Side-chain swaps in a minibinder against a Penaeus ig-h3-like protein

Our target was the transforming growth factor-beta-induced protein ig-h3-like from Penaeus, possibly just one domain of it.

Target sequence: MFRGFGTVILAGLVLAVHGGHPRQVRQVEASGNLAEVLSGRGFSTLVDLVVKAGLADTVSNNGPFTVFAPTNDAFAALDPKLVNYLLQNPQVLKNVLLYHVLPGQVFSSSLEDDLVANSAQGRSVRVNLFANPAGVVVNGVDVIEADIPASNGVVHVVDKVLLPPKGTVVDTLLGDERFTTLVAAVTAAGLADTLASDGPFTVFAPTNDAFAKLPPGTVDSLLQDVPALQKVLLRHVVPSTLYSRALLGNSFSTASQDQLSVSQDSFGRVTASTSANTALVTIPNTPASNGVIHVIDTVI

Starting minibinder: MTESEKMVNIVIKRIKELLEENTPGSRRQAFTILRNVQKYFSKENQKELYKALFEELPQYKQEIEDFIKAAEQ

The two are predicted to dock like this:
Amino acid sequence: MFRGFGTVILAGLVLAVHGGHPRQVRQVEASGNLAEVLSGRGFSTLVDLVVKAGLADTVSNNGPFTVFAPTNDAFAALDPKLVNYLLQNPQVLKNVLLYHVLPGQVFSSSLEDDLVANSAQGRSVRVNLFANPAGVVVNGVDVIEADIPASNGVVHVVDKVLLPPKGTVVDTLLGDERFTTLVAAVTAAGLADTLASDGPFTVFAPTNDAFAKLPPGTVDSLLQDVPALQKVLLRHVVPSTLYSRALLGNSFSTASQDQLSVSQDSFGRVTASTSANTALVTIPNTPASNGVIHVIDTVI
Amino acid sequence: MTESEKMVNIVIKRIKELLEENTPGSRRQAFTILRNVQKYFSKENQKELYKALFEELPQYKQEIEDFIKAAEQ
């Protein structure tokens, strides 16, 4: 088992080098098409779903494609209710699988931080890069092995299934009953259109329970002072795409021009702090079409 | 109160304050909020919001109804 990425592209032949270990044996498996490469490398869940979705011919005979291939463990980690839904709804399954496919061969060497690329499904994916250790994420999901060659494309292995975002950060918050107070406050402050714009935005989103921790009447008082309400809300927004890996140990200027810092303790708990308060990040890295949402348990 | 009712009450309170201030700027803000309600709230939450708004601000009922009618075109 190996970690990290390293790719050397030589005259149309891709070599994957991880931690200095030669990968020449993998080229024999890479001499097939995408379907053959995925099957030969043991991506049995993905291959089975590709067949069930009616995509076997496309993956075998069309292209070139770039495929973000979730591991069998990535599929096993999905909510069983979602899996059952996908199996009962082949068109939805097909759309999810096509979200993992980009037209053309996109090698890791051509990736740039914050690259937005259209999937074959039609919605885009967002790629971000890290330096220490070097790494690539797609919608915040780790690419754990890159640049596996196929005759009609290239495979990048991911450790979670990519699910298309439902829409902007506003659309995503509206679709979740935990954030009805936040959405109402954003709407009352006249900020909904701003946050629905192209962004990018990172939103630290307090739940309804987080708002309930405020002294009684606090939201009512802020509604009577809209500049203060806007400042509080915009303190939860950073105008960049910041997945949790980019947050840890760093500070950022928010859209209110306050400073937000993120730290992690020895138990892996992640906190976001401003001069006003500190919140636990309970669910990081919820992607949206115009950014990313981190769920927090306290208003900061 | 349900979470939906809390959300509606927050938005109504702000609209009421803006319409009672009754300046051109505050009126523009009130109708910007109403436009966002129409754009981003579910039909069920919109219905609940308008019902409560008409009860709280009957003097503005016709103006708000005209706004809703124009936006539904």

All structures and binding outcomes here were predicted by computer, and none was measured.

We begin with Met7Ser and Tyr40Ile, a pair of binder swaps predicted to be damaging. Met7, on the first helix, had rested against the target's Thr180 and Ala184. Tyr40, on the second, had lain across the target's Val170, Leu174, Ala192 and Ala196 while hydrogen bonding to Asp193. Serine has little of methionine's reach, and isoleucine lacks both the ring and the hydroxyl, so either could have cost packing. The variant had no reliable placement on the target, and the starting sequence remained the working design.

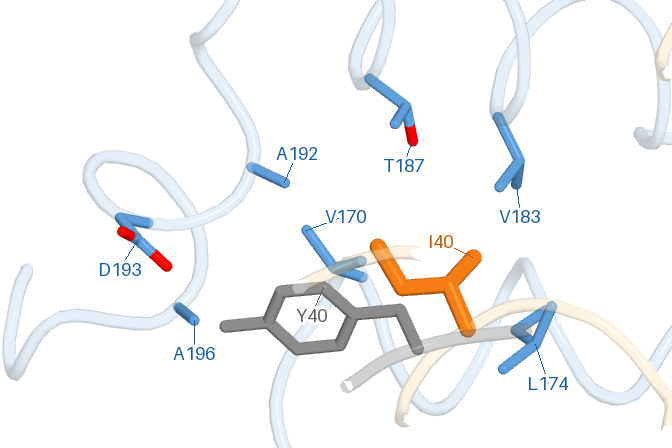
Tyr40Ile, with the old side chain in gray, the new one in orange and target residues, including Val170, Leu174 and Asp193, in blue. Here and below, any dashes link polar atoms that lie close in one sampled model; a bond that most other predictions lack is treated as absent in the text.

Glu3Gln with Arg14Gln, both on the first helix, was also predicted to be damaging. Glu3 had hydrogen bonded to the target's Asn208, while Arg14 had leaned on the target's Ala188 and Val226 and bonded to the backbone of Leu223. Glutamine can form hydrogen bonds too, but it removed a charge at each site. With no dependable pose to inspect, neither swap could be singled out, and both were dropped.

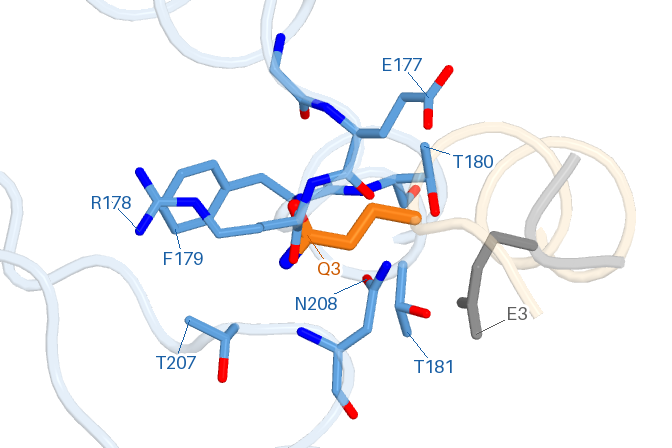
Glu3Gln, laid onto the earlier design's pose, near the target's Thr180, Thr181 and Asn208.

For Glu17Ser together with Asn36Gln, the prediction was strongly advantageous. On the first helix, Glu17 had packed against the target's Gln224, which the smaller serine only grazed. On the second, Asn36 had simply touched the target's Ala192, whereas glutamine also reached Gly190 and hydrogen bonded to the backbone of Ala192 and Asp193. One extra methylene plausibly brought the amide within range of that main chain, although the serine may have shared the credit.

Elsewhere, the binder's Met7 gained contact with the target's Val183, and Phe41 with Leu174, while Glu3 and Lys13 lost some packing. This variant became the working design.

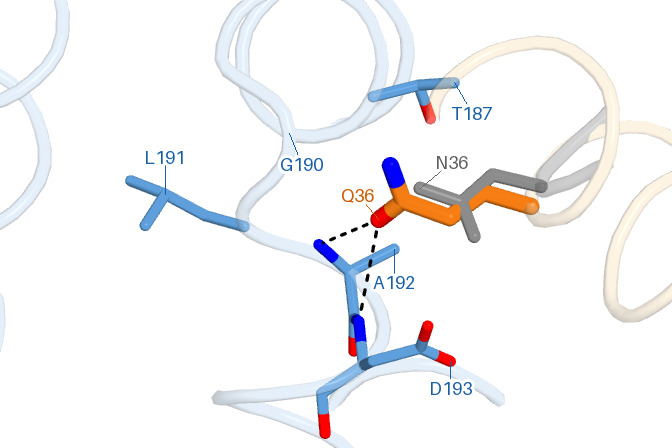
Asn36Gln beside the target's Gly190, Ala192 and Asp193.

Val11Ile, a single swap on the first helix, was predicted to be advantageous. Valine had sat against the target's Ala184 and Thr187, and isoleucine kept the same partners. It is also branched and hydrophobic but one carbon larger, so it may have filled the space more snugly. The binder's Gln36 also gained a hydrogen bond to the backbone of the target's Thr187, and Phe41 reached Val183. Ile11 was carried forward.

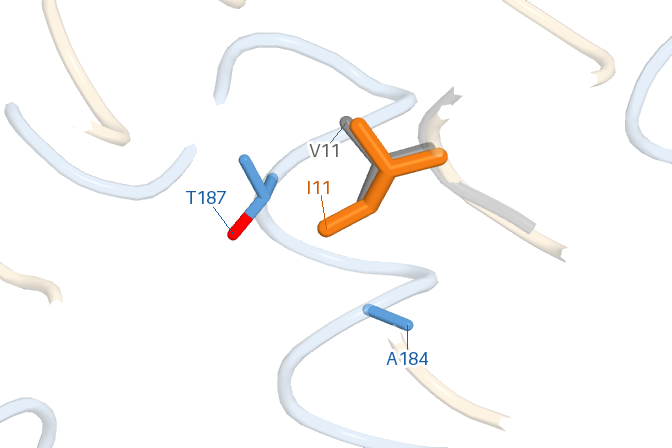
Val11Ile against the target's Ala184 and Thr187.

What about Gln36Glu? That swap was predicted to be damaging. Glutamate kept the packing against the target's Gly190 and Ala192 and the backbone bonds to Ala192 and Asp193. But it lost the bond to the Thr187 backbone and placed a negative charge close to Asp193. An amide can both donate and accept hydrogen bonds, while a carboxylate only accepts, so a missing donor and charge repulsion are the likely reasons. New contacts from the binder's Arg14 and Ser17 did not make up the difference, and Gln36 stayed.

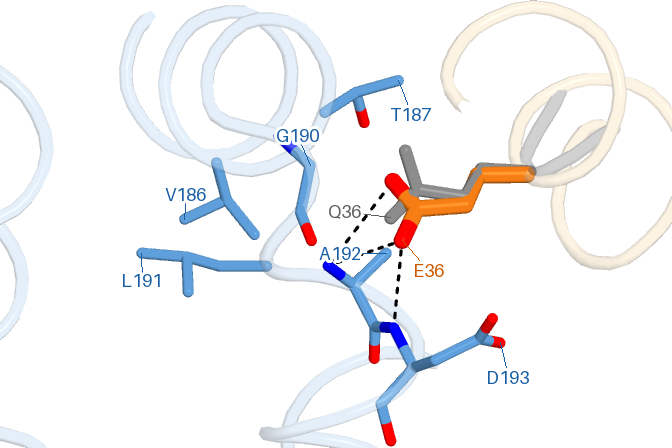
Gln36Glu near the target's Thr187, Ala192 and Asp193.

Ile33Arg, on the second helix, came out as severely damaging in the prediction. Isoleucine had packed against the target's Thr187 and Ala188, and with arginine there was no longer a convincing pose. This small, uncharged patch probably suited a compact hydrophobic side chain much better than a long, charged one. The working design kept Ile33.

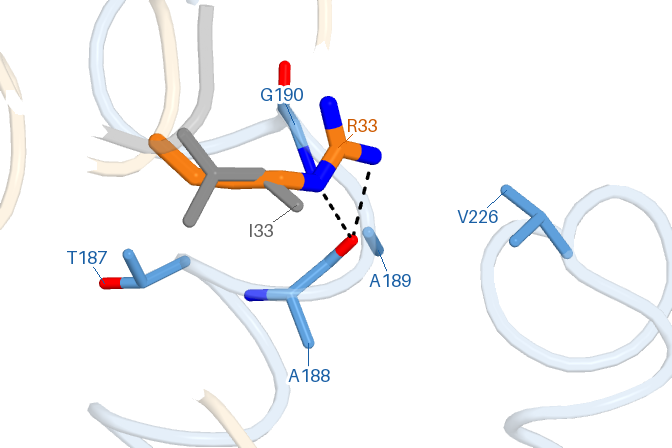
Ile33Arg by the target's Thr187 and Ala188.

Combining Met7Ser with Tyr40Leu was predicted to be very damaging. In the working design, Met7 covered the target's Thr180, Val183 and Ala184, and Tyr40 covered Val170, Ala192 and Ala196 while bonding to Asp193. Leucine, like isoleucine before it, could offer neither a flat ring nor that hydrogen bond. But both variants also carried Ser7, and neither gave a trustworthy pose, so the two positions could not be separated. The pair was set aside.

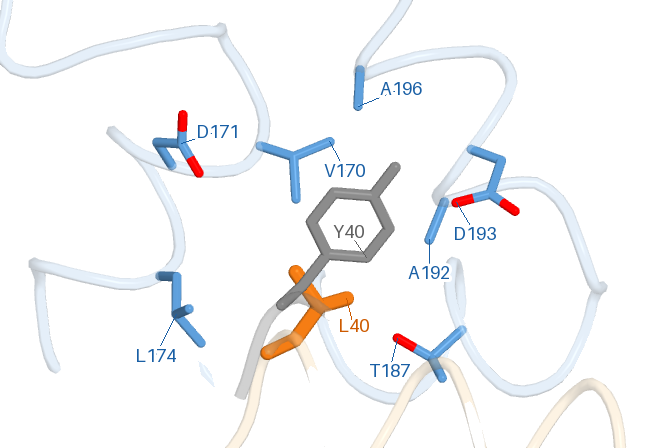
Tyr40Leu among the target's Val170, Ala192, Asp193 and Ala196.

The variant with Ile33Leu and Asn45Asp was predicted to be highly damaging, and it could not be placed with confidence. Leucine is as hydrophobic as isoleucine but branches farther from the backbone, which might have spoiled the fit against the target's Thr187 and Ala188. Asn45, on the third helix, had no consistent contact with the target, though a new charge there could have acted indirectly. The contacts left the question open, and neither swap was kept.

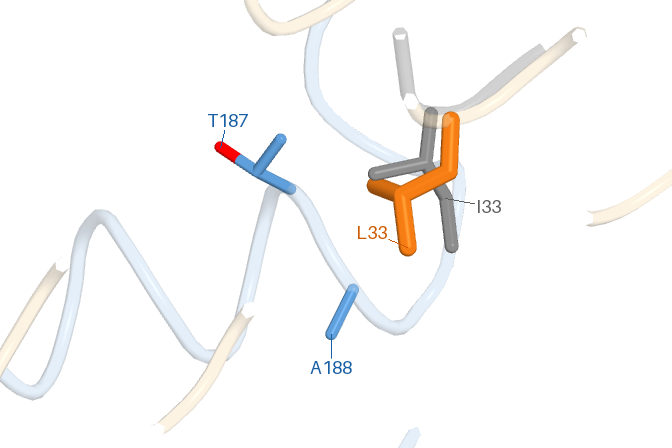
Ile33Leu next to the target's Thr187 and Ala188.

Arg35Asp and Phe41Asp together were predicted to do heavy damage. Arg35, on the second helix, had formed a salt bridge with the target's Asp193, and aspartate reversed its charge. Phe41, in the loop after that helix, had nestled against the target's Leu174, Val183 and Thr187, a largely nonpolar surface where a carboxylate would be costly to bury. Either change could explain why no clear pose emerged. The working design stood.

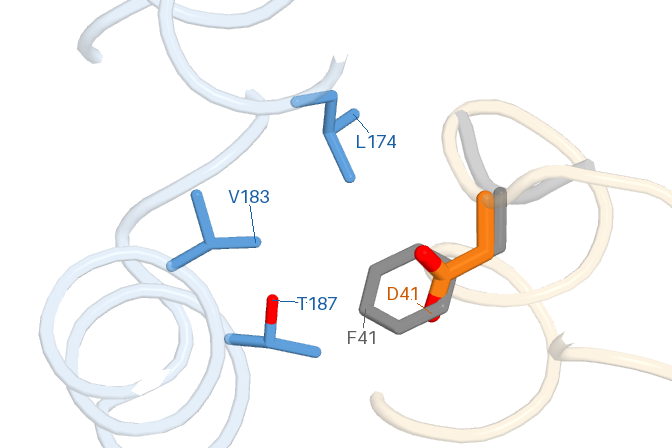
Phe41Asp, laid onto the earlier design's pose, with the target's Leu174, Val183 and Thr187.

A strongly damaging prediction also followed Met7Gln with Arg14Leu. Glutamine is about as long as methionine, but it would bring a polar amide to the target's Thr180, Val183 and Ala184. Leucine could not reproduce the bond from Arg14 to the backbone of the target's Leu223. The pose was too uncertain to show whether either mattered, and both swaps were discarded.

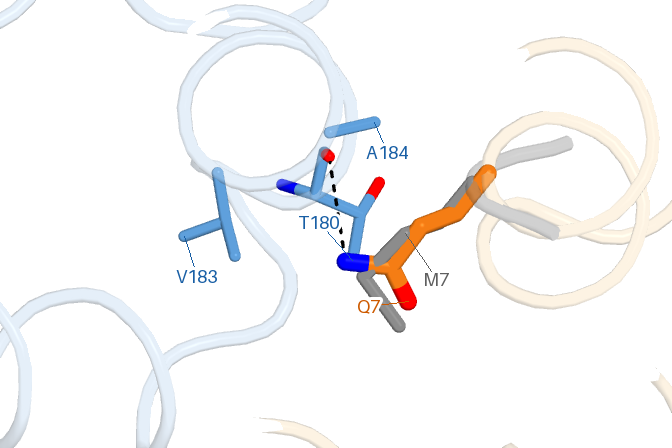
Met7Gln facing the target's Thr180, Val183 and Ala184.

Arg35Ile with Gln36Arg, neighbors on the second helix, was predicted to be severely damaging. Isoleucine removed the charge that had paired with the target's Asp193. Arginine supplied one next door, but it replaced the amide that had bonded to the backbone of the target's Thr187, Ala192 and Asp193. No credible pose remained, suggesting that a nearby positive charge could not stand in for that arrangement. Arg35 and Gln36 were retained.

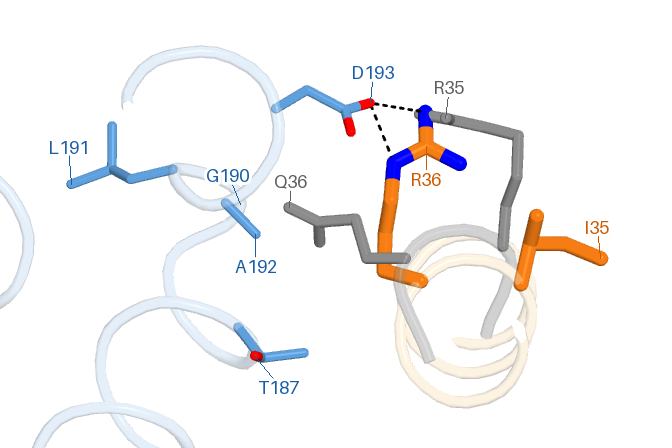
Gln36Arg and Arg35Ile near the target's Thr187, Ala192 and Asp193.

Arg14Gly with Phe41Tyr was predicted to be advantageous. Glycine gave up arginine's packing and backbone bond, and only brushed the target's Leu223. Tyrosine kept a ring against the target's Leu174 and Thr187, and added hydrogen bonds to Thr187 and the backbone of Val183. The binder's Lys13 regained packing against the target's Asp220, and Ser17 bonded to Gln224, while Met7 lost Val183 and Ile11 lost Thr187.

A hydroxyl finding partners at the edge of a nonpolar patch is an appealing explanation, but the swaps were never tried separately. We can say that Arg14 was dispensable in this setting, which cautions against blaming its loss for the earlier setbacks. Both swaps entered the working design.

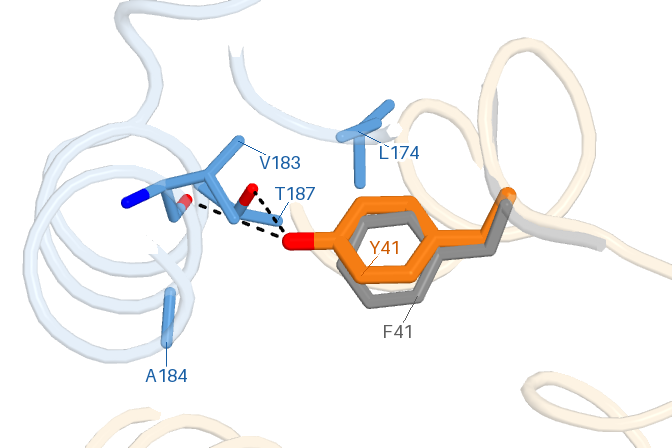
Phe41Tyr beside the target's Leu174, Val183 and Thr187.

Ile11Asn and Leu18Ile, both on the first helix, were predicted to be very damaging, and the variant had no reliable pose. Ile11 had pressed against the methyl group of the target's Ala184, a poor partner for a polar amide. Leu18 had only skimmed the target's Val226, although isoleucine there might have disturbed the binder's own packing. Neither swap was adopted.

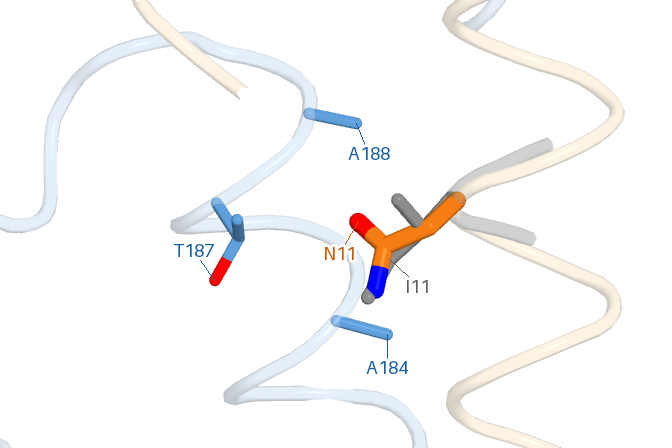
Ile11Asn, laid onto the earlier design's pose, near the target's Ala184, Thr187 and Ala188.

With Ser17Glu and Leu34Ile, the predicted effect was again severely damaging. Ser17 had touched and hydrogen bonded to the target's Gln224, while Leu34, on the second helix, had no lasting target contact. Glutamate had been compatible with a pose in the starting design, so the contacts did not readily explain why this variant lacked a convincing one. The working design was unchanged.

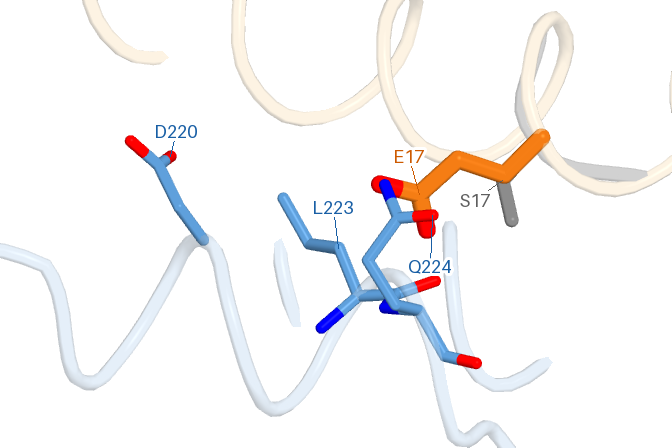
Ser17Glu, laid onto the earlier design's pose, near the target's Asp220, Leu223 and Gln224.

The best design overall therefore carried Val11Ile, Arg14Gly, Glu17Ser, Asn36Gln and Phe41Tyr. It was predicted to bind far better than the start, with a confidently modelled interface.

Final minibinder: MTESEKMVNIIIKGIKSLLEENTPGSRRQAFTILRQVQKYYSKENQKELYKALFEELPQYKQEIEDFIKAAEQ

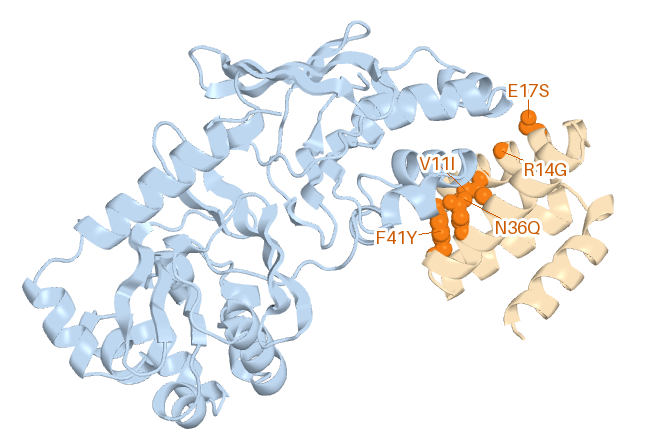
The final complex, with the target in pale blue, the binder in pale orange and the side chains that differ from the start as orange spheres.

So what does this target want? The predictions favored hydrophobic side chains along the target's stretch from Thr180 to Ala188, supplied by the binder's Met7, Ile10, Ile11 and Ile33. They favored a neutral amide at binder position 36, long enough to reach the target's backbone at Thr187, Ala192 and Asp193. At positions 40 and 41, they favored tyrosines that combined ring packing with hydrogen bonds.

Around that core, the preferred design paired the binder's Arg35 and Lys39 with the target's Asp193, and Lys13 with Asp220. Its Glu3 bonded to the target's Thr180 and Asn208, its small Ser17 bonded to Gln224, and position 14 needed no side chain.

The clearest things to avoid, each tested alone, were glutamate at binder position 36 and arginine at 33. On the less certain evidence of paired swaps, the predictions also disfavored polar residues at 7 and 11, aliphatic replacements at 40, aspartate at 41 and losing the positive charge at 35.